# Walking the Interface of a PaaI Family Thioesterase Binder

The target is a bacterial PaaI family thioesterase, and the binder is a 63-residue miniprotein.

Target sequence: MRSFPKNGEVVAEWKPQKKYEAYAGALNGGIIGTLLDCHCNWTATYHLMKHAKADRPPCTVTAEYDVKFLRPASTSDSVFLSAKVVDLTDNRATVEGTLSAGGKVCATFRGTFVAVKEGHPAYHRW

Starting binder sequence: SFLEIQMEIMKDMMKSMLEMLEELLEDSDDEDDAEEIKMMMKFMKEFFKQPMQELEQLMKMEH

Here is the predicted structure of the unmutated complex.
Amino acid sequence: MRSFPKNGEVVAEWKPQKKYEAYAGALNGGIIGTLLDCHCNWTATYHLMKHAKADRPPCTVTAEYDVKFLRPASTSDSVFLSAKVVDLTDNRATVEGTLSAGGKVCATFRGTFVAVKEGHPAYHRW
Amino acid sequence: SFLEIQMEIMKDMMKSMLEMLEELLEDSDDEDDAEEIKMMMKFMKEFFKQPMQELEQLMKMEH
Repeated sequence: MRSFPKNGEVVAEWKPQKKYEAYAGALNGGIIGTLLDCHCNWTATYHLMKHAKADRPPCTVTAEYDVKFLRPASTSDSVFLSAKVVDLTDNRATVEGTLSAGGKVCATFRGTFVAVKEGHPAYHRW
Repeated sequence: SFLEIQMEIMKDMMKSMLEMLEELLEDSDDEDDAEEIKMMMKFMKEFFKQPMQELEQLMKMEH
């Protein structure tokens, strides 16, 4: 089942390793946060690049984000990440994402990413 | 260390996404869809380039 790209949604499958467990069978919450941040940031910058019709990724900063941990994510199967841009301007993208395991949503993400220019204190070159 | 874990996760995500995009490209019958997939593959490689280099530099400073 692959619906990519669809309505700005980006889906990824990630296979957990034992070293990323908080306790036996459960993925570490910090790792969950890293996965969601990385996937949603990727989704935001891709769509900002397309919107601007640029040929390289913009440098972005996270203006705000919220992660909710709903239930433990089992490490017995693959973890699925989904991200969808829910608001997009010339320099701003708001992304909603989920991390799922065993057919259940285990954590949610909502964040706003802002493209910055050279000279901005938070500027990074990608 | 934590930095090594972050780098490994980023590499795993990039690899997984590129593999998925390659499969979608092989299955694509629409020229516009194929071109979009190729653009995403190029973007993925560029998106991870700078963060990976910065993490490698920080890992050297830890030693």

Every structure described here is a prediction, and every statement about binding is judged from those predicted interfaces rather than from an experiment.

## Helix 1, from Tyr20 to His39

The first variant carries Asp12→Glu. Asp12 sits on the binder's helix 1, where it makes only slight contact with the target's Trp14 and Gln17. Carrying Asp12→Glu, the binder is predicted to attach to the target with equal firmness, so the starting design remains the incumbent. Glu12 has no clearly modelled position. The substitution keeps the negative charge and adds a little length, which probably matters little at a position that has so light a hold on the target.

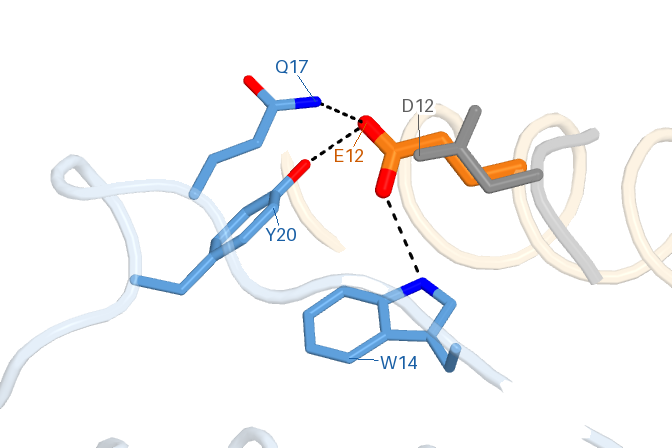
Close-up of Asp12→Glu, with the old side chain in gray, the new one in orange, and the target's Trp14, Gln17 and Tyr20 in blue. Only one of the repeated predictions is pictured each time, with dashes for its possible hydrogen bonds; the description keeps to bonds found in a majority of the models.

Next comes Met13→Phe, one turn further along helix 1. In the incumbent, Met13 packs against the target's Leu35, Cys38 and His39. In terms of binding the target, Met13→Phe presumably makes the binder on par with the incumbent, which is kept. Phe13 still rests on His39 and gains Ala12, but loses Leu35 and Cys38, and the hydrogen bond from the binder's Ser16 to the backbone of the target's Glu13 disappears. One large hydrophobic side chain replaces another, so the gains and losses may roughly cancel.

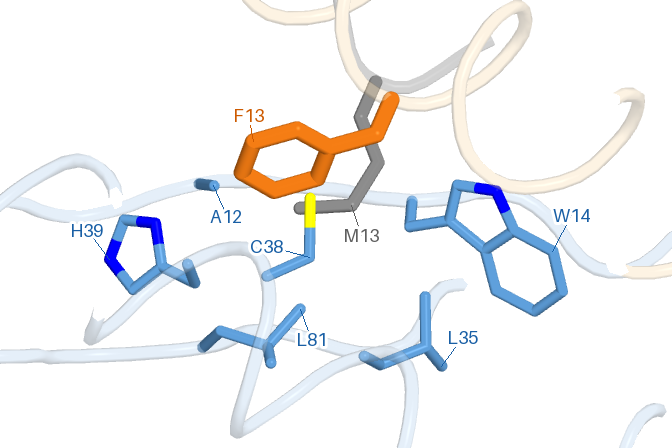
Close-up of Met13→Phe near the target's Ala12, Trp14, Leu35, Cys38, His39 and Leu81.

The third variant joins two substitutions, Ile5→Gly/Phe43→Tyr. Ile5, near the start of helix 1, packs on the target's Tyr20. Phe43, on helix 2, sits among Trp42, Thr45, Tyr46, Met49 and Pro57. Carrying Ile5→Gly/Phe43→Tyr, the predicted complex appears as stable as the incumbent, which again stays. Gly5 has no side chain to hold Tyr20, and the nearby hydrogen bond from Glu8 to Tyr20 is lost too. Tyr43 keeps Tyr46, Met49 and Pro57 but gives up Trp42 and Thr45. The contacts alone would suggest a cost, so they do not explain the even result.

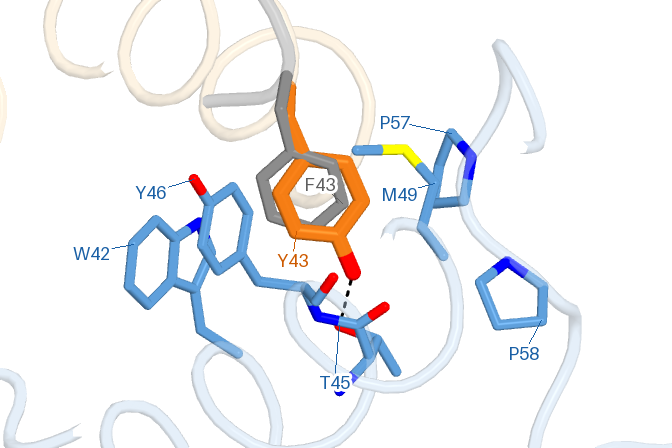
Close-up of Phe43→Tyr near the target's Trp42, Thr45, Tyr46, Met49, Pro57 and Pro58.

## The hydrophobic surface around Trp42

The next variant is Leu24→Met/Met40→Leu. Leu24, late in helix 1, packs on the target's Phe4; Met40, on helix 2, touches Phe4, Trp42 and Tyr46. Leu24→Met/Met40→Leu and predicted binding to the target: the direction is upward, and this variant becomes the incumbent. Met24 still packs on Phe4, while Leu40 holds Trp42 and Tyr46 without Phe4. The compact, branched leucine may suit the two aromatic rings, though this pair cannot show which substitution matters.

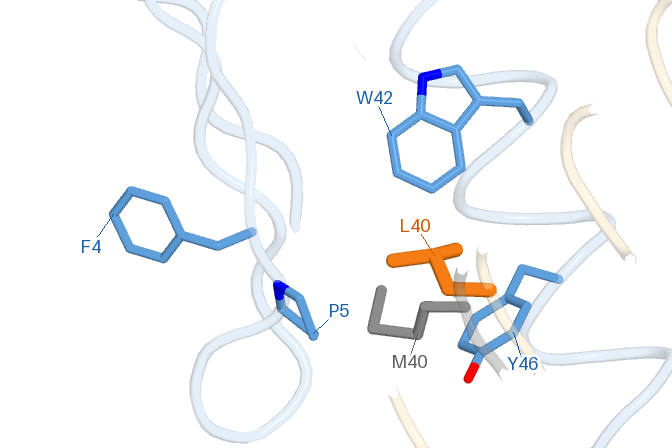
Close-up of Met40→Leu near the target's Phe4, Pro5, Trp42 and Tyr46.

Phe47→Tyr comes next, also on helix 2. Phe47 lies against the target's Asn41, Trp42 and Thr45. The Phe47→Tyr variant's predicted binding to the target parallels that of the incumbent, which is retained. Tyr47 still packs on Trp42 and Thr45 and now hydrogen-bonds to Asn41, while the binder's Ile5 loses its contact with Tyr20. Tyrosine keeps the aromatic ring and adds a hydroxyl, so the new polar contact may simply offset what is lost elsewhere.

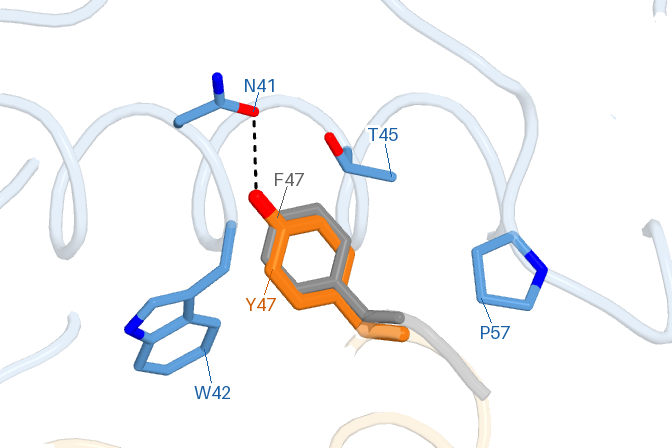
Close-up of Phe47→Tyr near the target's Asn41, Trp42, Thr45 and Pro57.

Met17→Gly moves back to helix 1, where Met17 packs on the target's Trp42 from the other helix. Carrying Met17→Gly, the binder is expected to attach to the target less firmly, and the incumbent stands. Gly17 has no well-defined placement and makes no dependable contact. Removing the whole side chain takes away hydrophobic cover from Trp42, which is the likely reason for the decline.

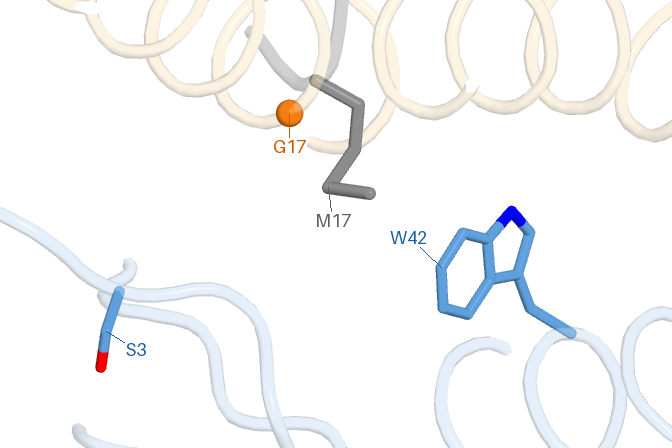
Close-up of Met17→Gly near the target's Ser3 and Trp42.

## The far end of helix 2

Pro51→Met tests a position late in helix 2, where Pro51 has no lasting contact with the target in the incumbent. In terms of binding the target, Pro51→Met presumably makes the binder on par with the incumbent, so proline remains. Met51 only grazes the target's Asn41. A hydrophobic side chain probably gains little from so slight a meeting with a polar one.

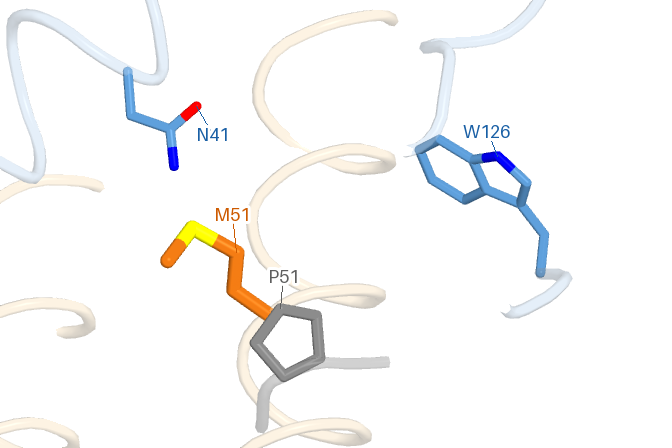
Close-up of Pro51→Met near the target's Asn41 and Trp126.

Pro51→Lys tries the same position again, from the same starting point: a proline that touches nothing steadily. Carrying Pro51→Lys, the predicted complex with the target appears more stable than the incumbent, and Lys51 is carried forward. Its side chain hydrogen-bonds to the backbone of the target's Thr60. A long polar side chain can make such a bond where neither proline's nor methionine's can, which may account for the gain.

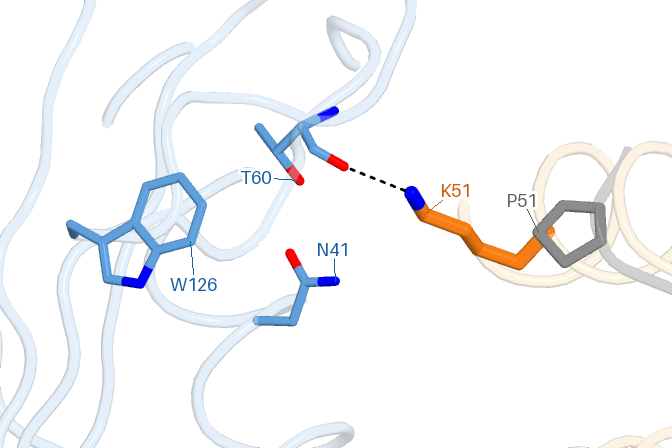
Close-up of Pro51→Lys near the target's Asn41, Thr60 and Trp126.

## From Trp42 out to the Pro57 edge

Leu40→Met puts the original residue back at position 40 while leaving Met24 and Lys51 in place. Leu40 now packs on the target's Phe4, Trp42 and Tyr46. Leu40→Met and predicted binding to the target: the direction is downward, and Leu40 is kept. Met40 holds on to Phe4 alone. Both side chains are hydrophobic, so the difference probably lies in shape, with leucine covering Trp42 and Tyr46 better here.

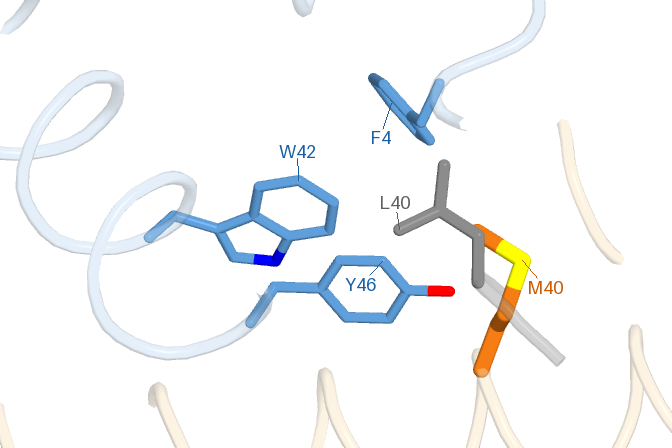
Close-up of Leu40→Met near the target's Phe4, Trp42 and Tyr46.

Four substitutions arrive together in Met14→Lys/Glu26→Ala/Glu46→Leu/Glu54→Met. Met14 and Glu26, both on helix 1, have no steady contact with the target. On helix 2, Glu46 packs on Pro57 and Glu54 lightly meets Cys59. This variant's predicted binding to the target outperforms that of the incumbent, and all four changes are carried forward. Leu46 packs on Pro57 and Trp126, while Met54 shifts to a light touch on Ala122. Lys14 and Ala26 remain without steady contacts. Elsewhere, Met17 and Met20 reach Val10, and Gln50 reaches Cys59. Replacing a charged residue with a hydrophobic one beside Pro57 and Trp126 may help, but nothing here separates the four.

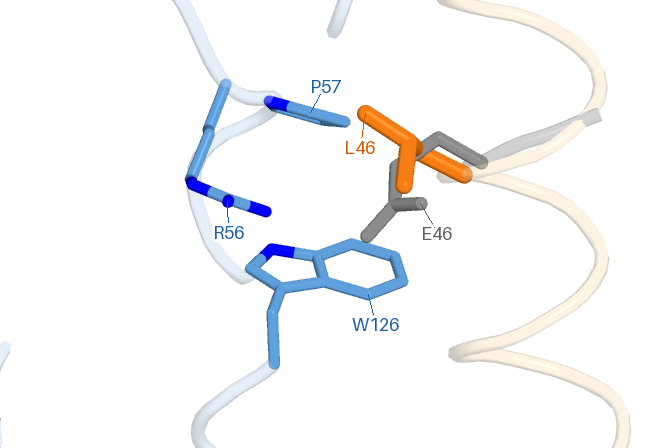
Close-up of Glu46→Leu near the target's Arg56, Pro57 and Trp126.

Another set of four follows: Glu8→Lys/Glu36→Tyr/Leu40→Phe/Phe47→Ser. Glu8 forms a salt bridge with the target's Lys19 and a hydrogen bond to Tyr20. Glu36 pairs with Lys50, hydrogen-bonds to Tyr46, and packs on Phe4 and Lys6. Leu40 covers Phe4 and Tyr46, and Phe47 covers Asn41, Trp42 and Thr45. Carrying these substitutions, the binder is predicted to attach to the target far less firmly, and none is kept. None of the four new residues has a trustworthy position against the target. One plausible contributor is charge, since Lys8 would meet the like-charged Lys19, but the blame cannot be divided among the four.

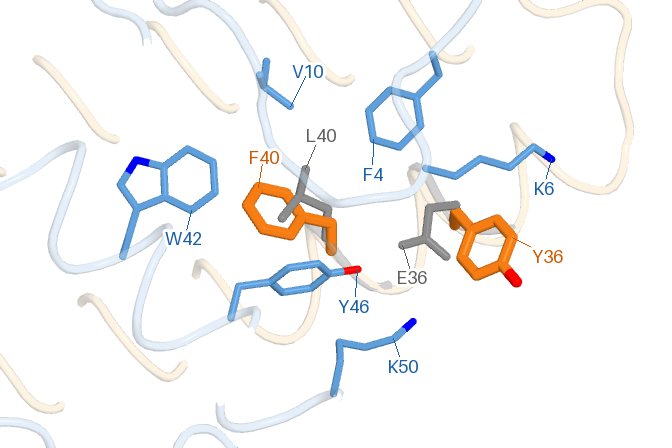
Close-up of Leu40→Phe and Glu36→Tyr, laid onto the earlier design's pose, near the target's Phe4, Lys6, Val10, Trp42, Tyr46 and Lys50.

Glu8→Trp/Asp33→Met changes two acidic residues. Glu8 has the contacts just described; Asp33, at the start of helix 2, forms a salt bridge with the target's Lys6 and packs on Phe4. In terms of binding the target, Glu8→Trp/Asp33→Met presumably makes the binder inferior to the incumbent, which keeps both acids. Trp8 packs on Lys19 and Tyr20, but Met33 finds no steady partner. The binder's Asp12 gains hydrogen bonds to Gln17 and Tyr20, while Met17 loses Val10 and Ala12, and Met20 loses Val10. Two salt bridges to lysines vanish together, a likely cost, though the share of each is unknown.

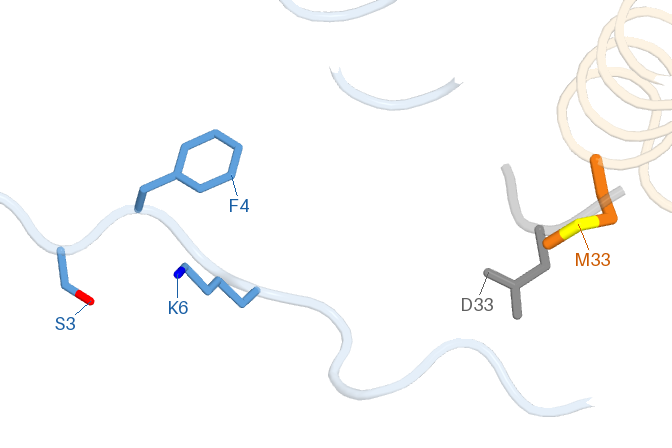
Close-up of Asp33→Met near the target's Ser3, Phe4 and Lys6.

Leu46→Tyr returns to the outer edge of helix 2, where Leu46 packs on the target's Pro57 and Trp126. Carrying Leu46→Tyr, the predicted complex with the target appears far less stable than the incumbent, so leucine stays. Tyr46 of the binder keeps Pro57 but loses Trp126. On helix 1, Ile9 loses Leu35, and Met17 and Met20 both lose Val10. The larger, more polar side chain may fit this edge poorly, although the lost contacts seem modest for so large a drop.

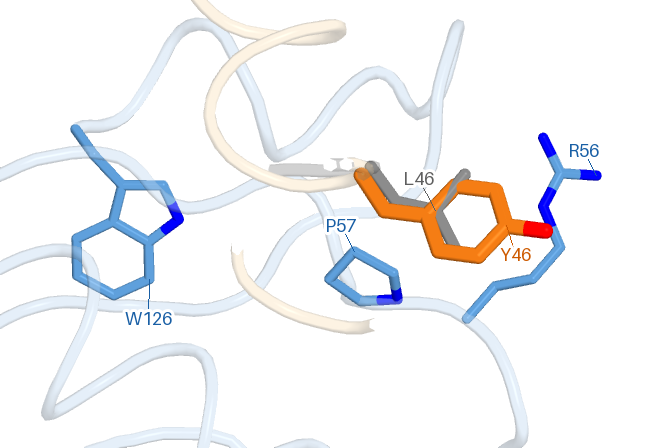
Close-up of Leu46→Tyr near the target's Arg56, Pro57 and Trp126.

## Polar contacts at Trp42 and Glu13

Met44→Ser replaces a hydrophobic residue on helix 2 that packs on the target's Trp42. Met44→Ser and predicted binding to the target: the direction is upward, and Ser44 joins the incumbent. Ser44 hydrogen-bonds to Trp42, Met39 now packs on Tyr46, and Phe48 packs on Trp42. In exchange, Met17 loses Val10 and Ala12, and Met20 loses Val10. Serine's hydroxyl offers a polar contact that methionine's side chain cannot, which may be part of the benefit.

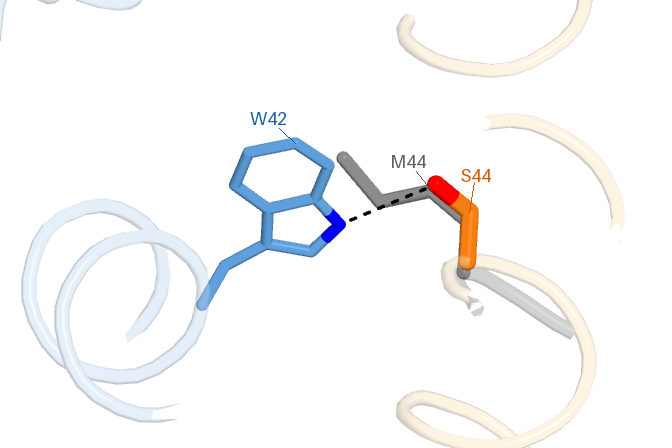
Close-up of Met44→Ser near the target's Trp42.

Ser16→Asn turns to helix 1, where Ser16 has only a faint contact with the target's Glu13 and Trp14. The Ser16→Asn variant's predicted binding to the target outperforms that of the incumbent, and Asn16 is carried forward. Its side chain hydrogen-bonds to the backbone of Glu13. Met17 and Met20 regain Val10 and Asp33 packs on Phe4, while Ile9 loses Tyr20. Asparagine is longer than serine and still polar, so it may reach that backbone more dependably.

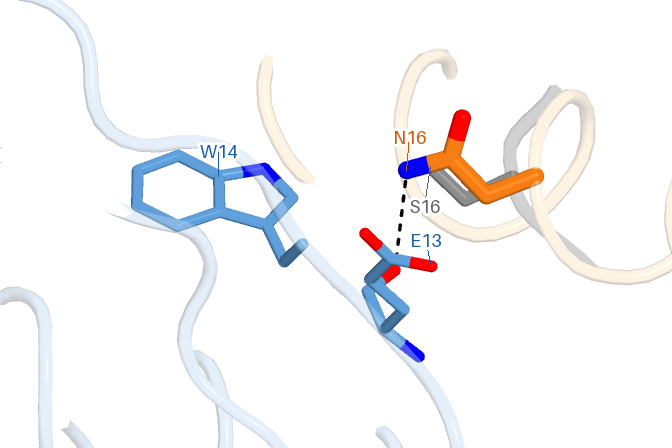
Close-up of Ser16→Asn near the target's Glu13 and Trp14.

Ile9→Leu/Gln53→Ser pairs a buried position with an idle one. Ile9, on helix 1, packs on the target's Ile31, Thr34 and Leu35; Gln53, on helix 2, has no steady contact. Carrying Ile9→Leu/Gln53→Ser, the binder is expected to attach to the target less firmly, and the incumbent is unchanged. Leu9 packs on Trp14, Tyr20, Ile31 and Thr34 but loses Leu35, and Ser53 still touches nothing steadily. Asp12 gains hydrogen bonds to Gln17 and Tyr20, and Asn16 packs on Trp14. Meanwhile Glu8 loses its bond to Tyr20, and Met13 loses Trp14 and Leu81. With contacts both won and lost, the reason remains unclear.

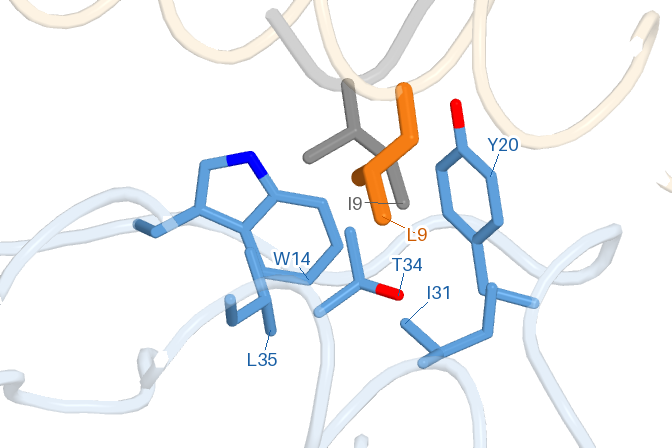
Close-up of Ile9→Leu near the target's Trp14, Tyr20, Ile31, Thr34 and Leu35.

The best design overall is therefore the Ser16→Asn variant, with all the substitutions carried forward before it. It is predicted to bind far better than the starting design.

Final binder sequence: SFLEIQMEIMKDMKKNMLEMLEEMLADSDDEDDAEEIKMLMKFSKLFFKQKMQMLEQLMKMEH

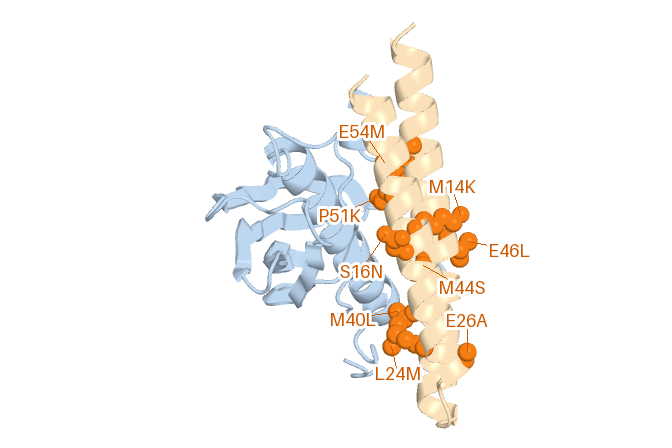
The whole final complex, with the target in pale blue, the binder in pale orange, and the side chains that differ from the start shown as orange spheres.

## What this target wants from a binder

The predictions favor a hydrophobic core centered on the target's Trp42 and Tyr46. Position 40 wants leucine rather than methionine, and position 17 needs a real side chain such as methionine, not glycine. Positions 43 and 47 carry phenylalanine, and tyrosine seems tolerated at both, though at 43 it was tried only alongside Ile5→Gly. On helix 1, Met13 serves the surface around Leu35 and Cys38, with phenylalanine an apparent equal. Ile9 is the safer choice beside it, but its replacement was never tested alone.

Around this core, polar side chains seem to pay where they find a definite partner: Ser44 at Trp42, Asn16 at the backbone of Glu13, and Lys51 at the backbone of Thr60. At position 51, methionine brings no such gain. The target's lysines call for acids, with Glu8 facing Lys19 and Asp33 facing Lys6. Variants that lose these acids fare worse, but always with other changes present.

At the Pro57 edge, position 46 favors leucine strongly over tyrosine; whether leucine alone improves on the original glutamate is unresolved. What to avoid, then, is stripping side chains from the core, placing positive charge near the target's lysines, and assuming that a larger ring will fill an edge better.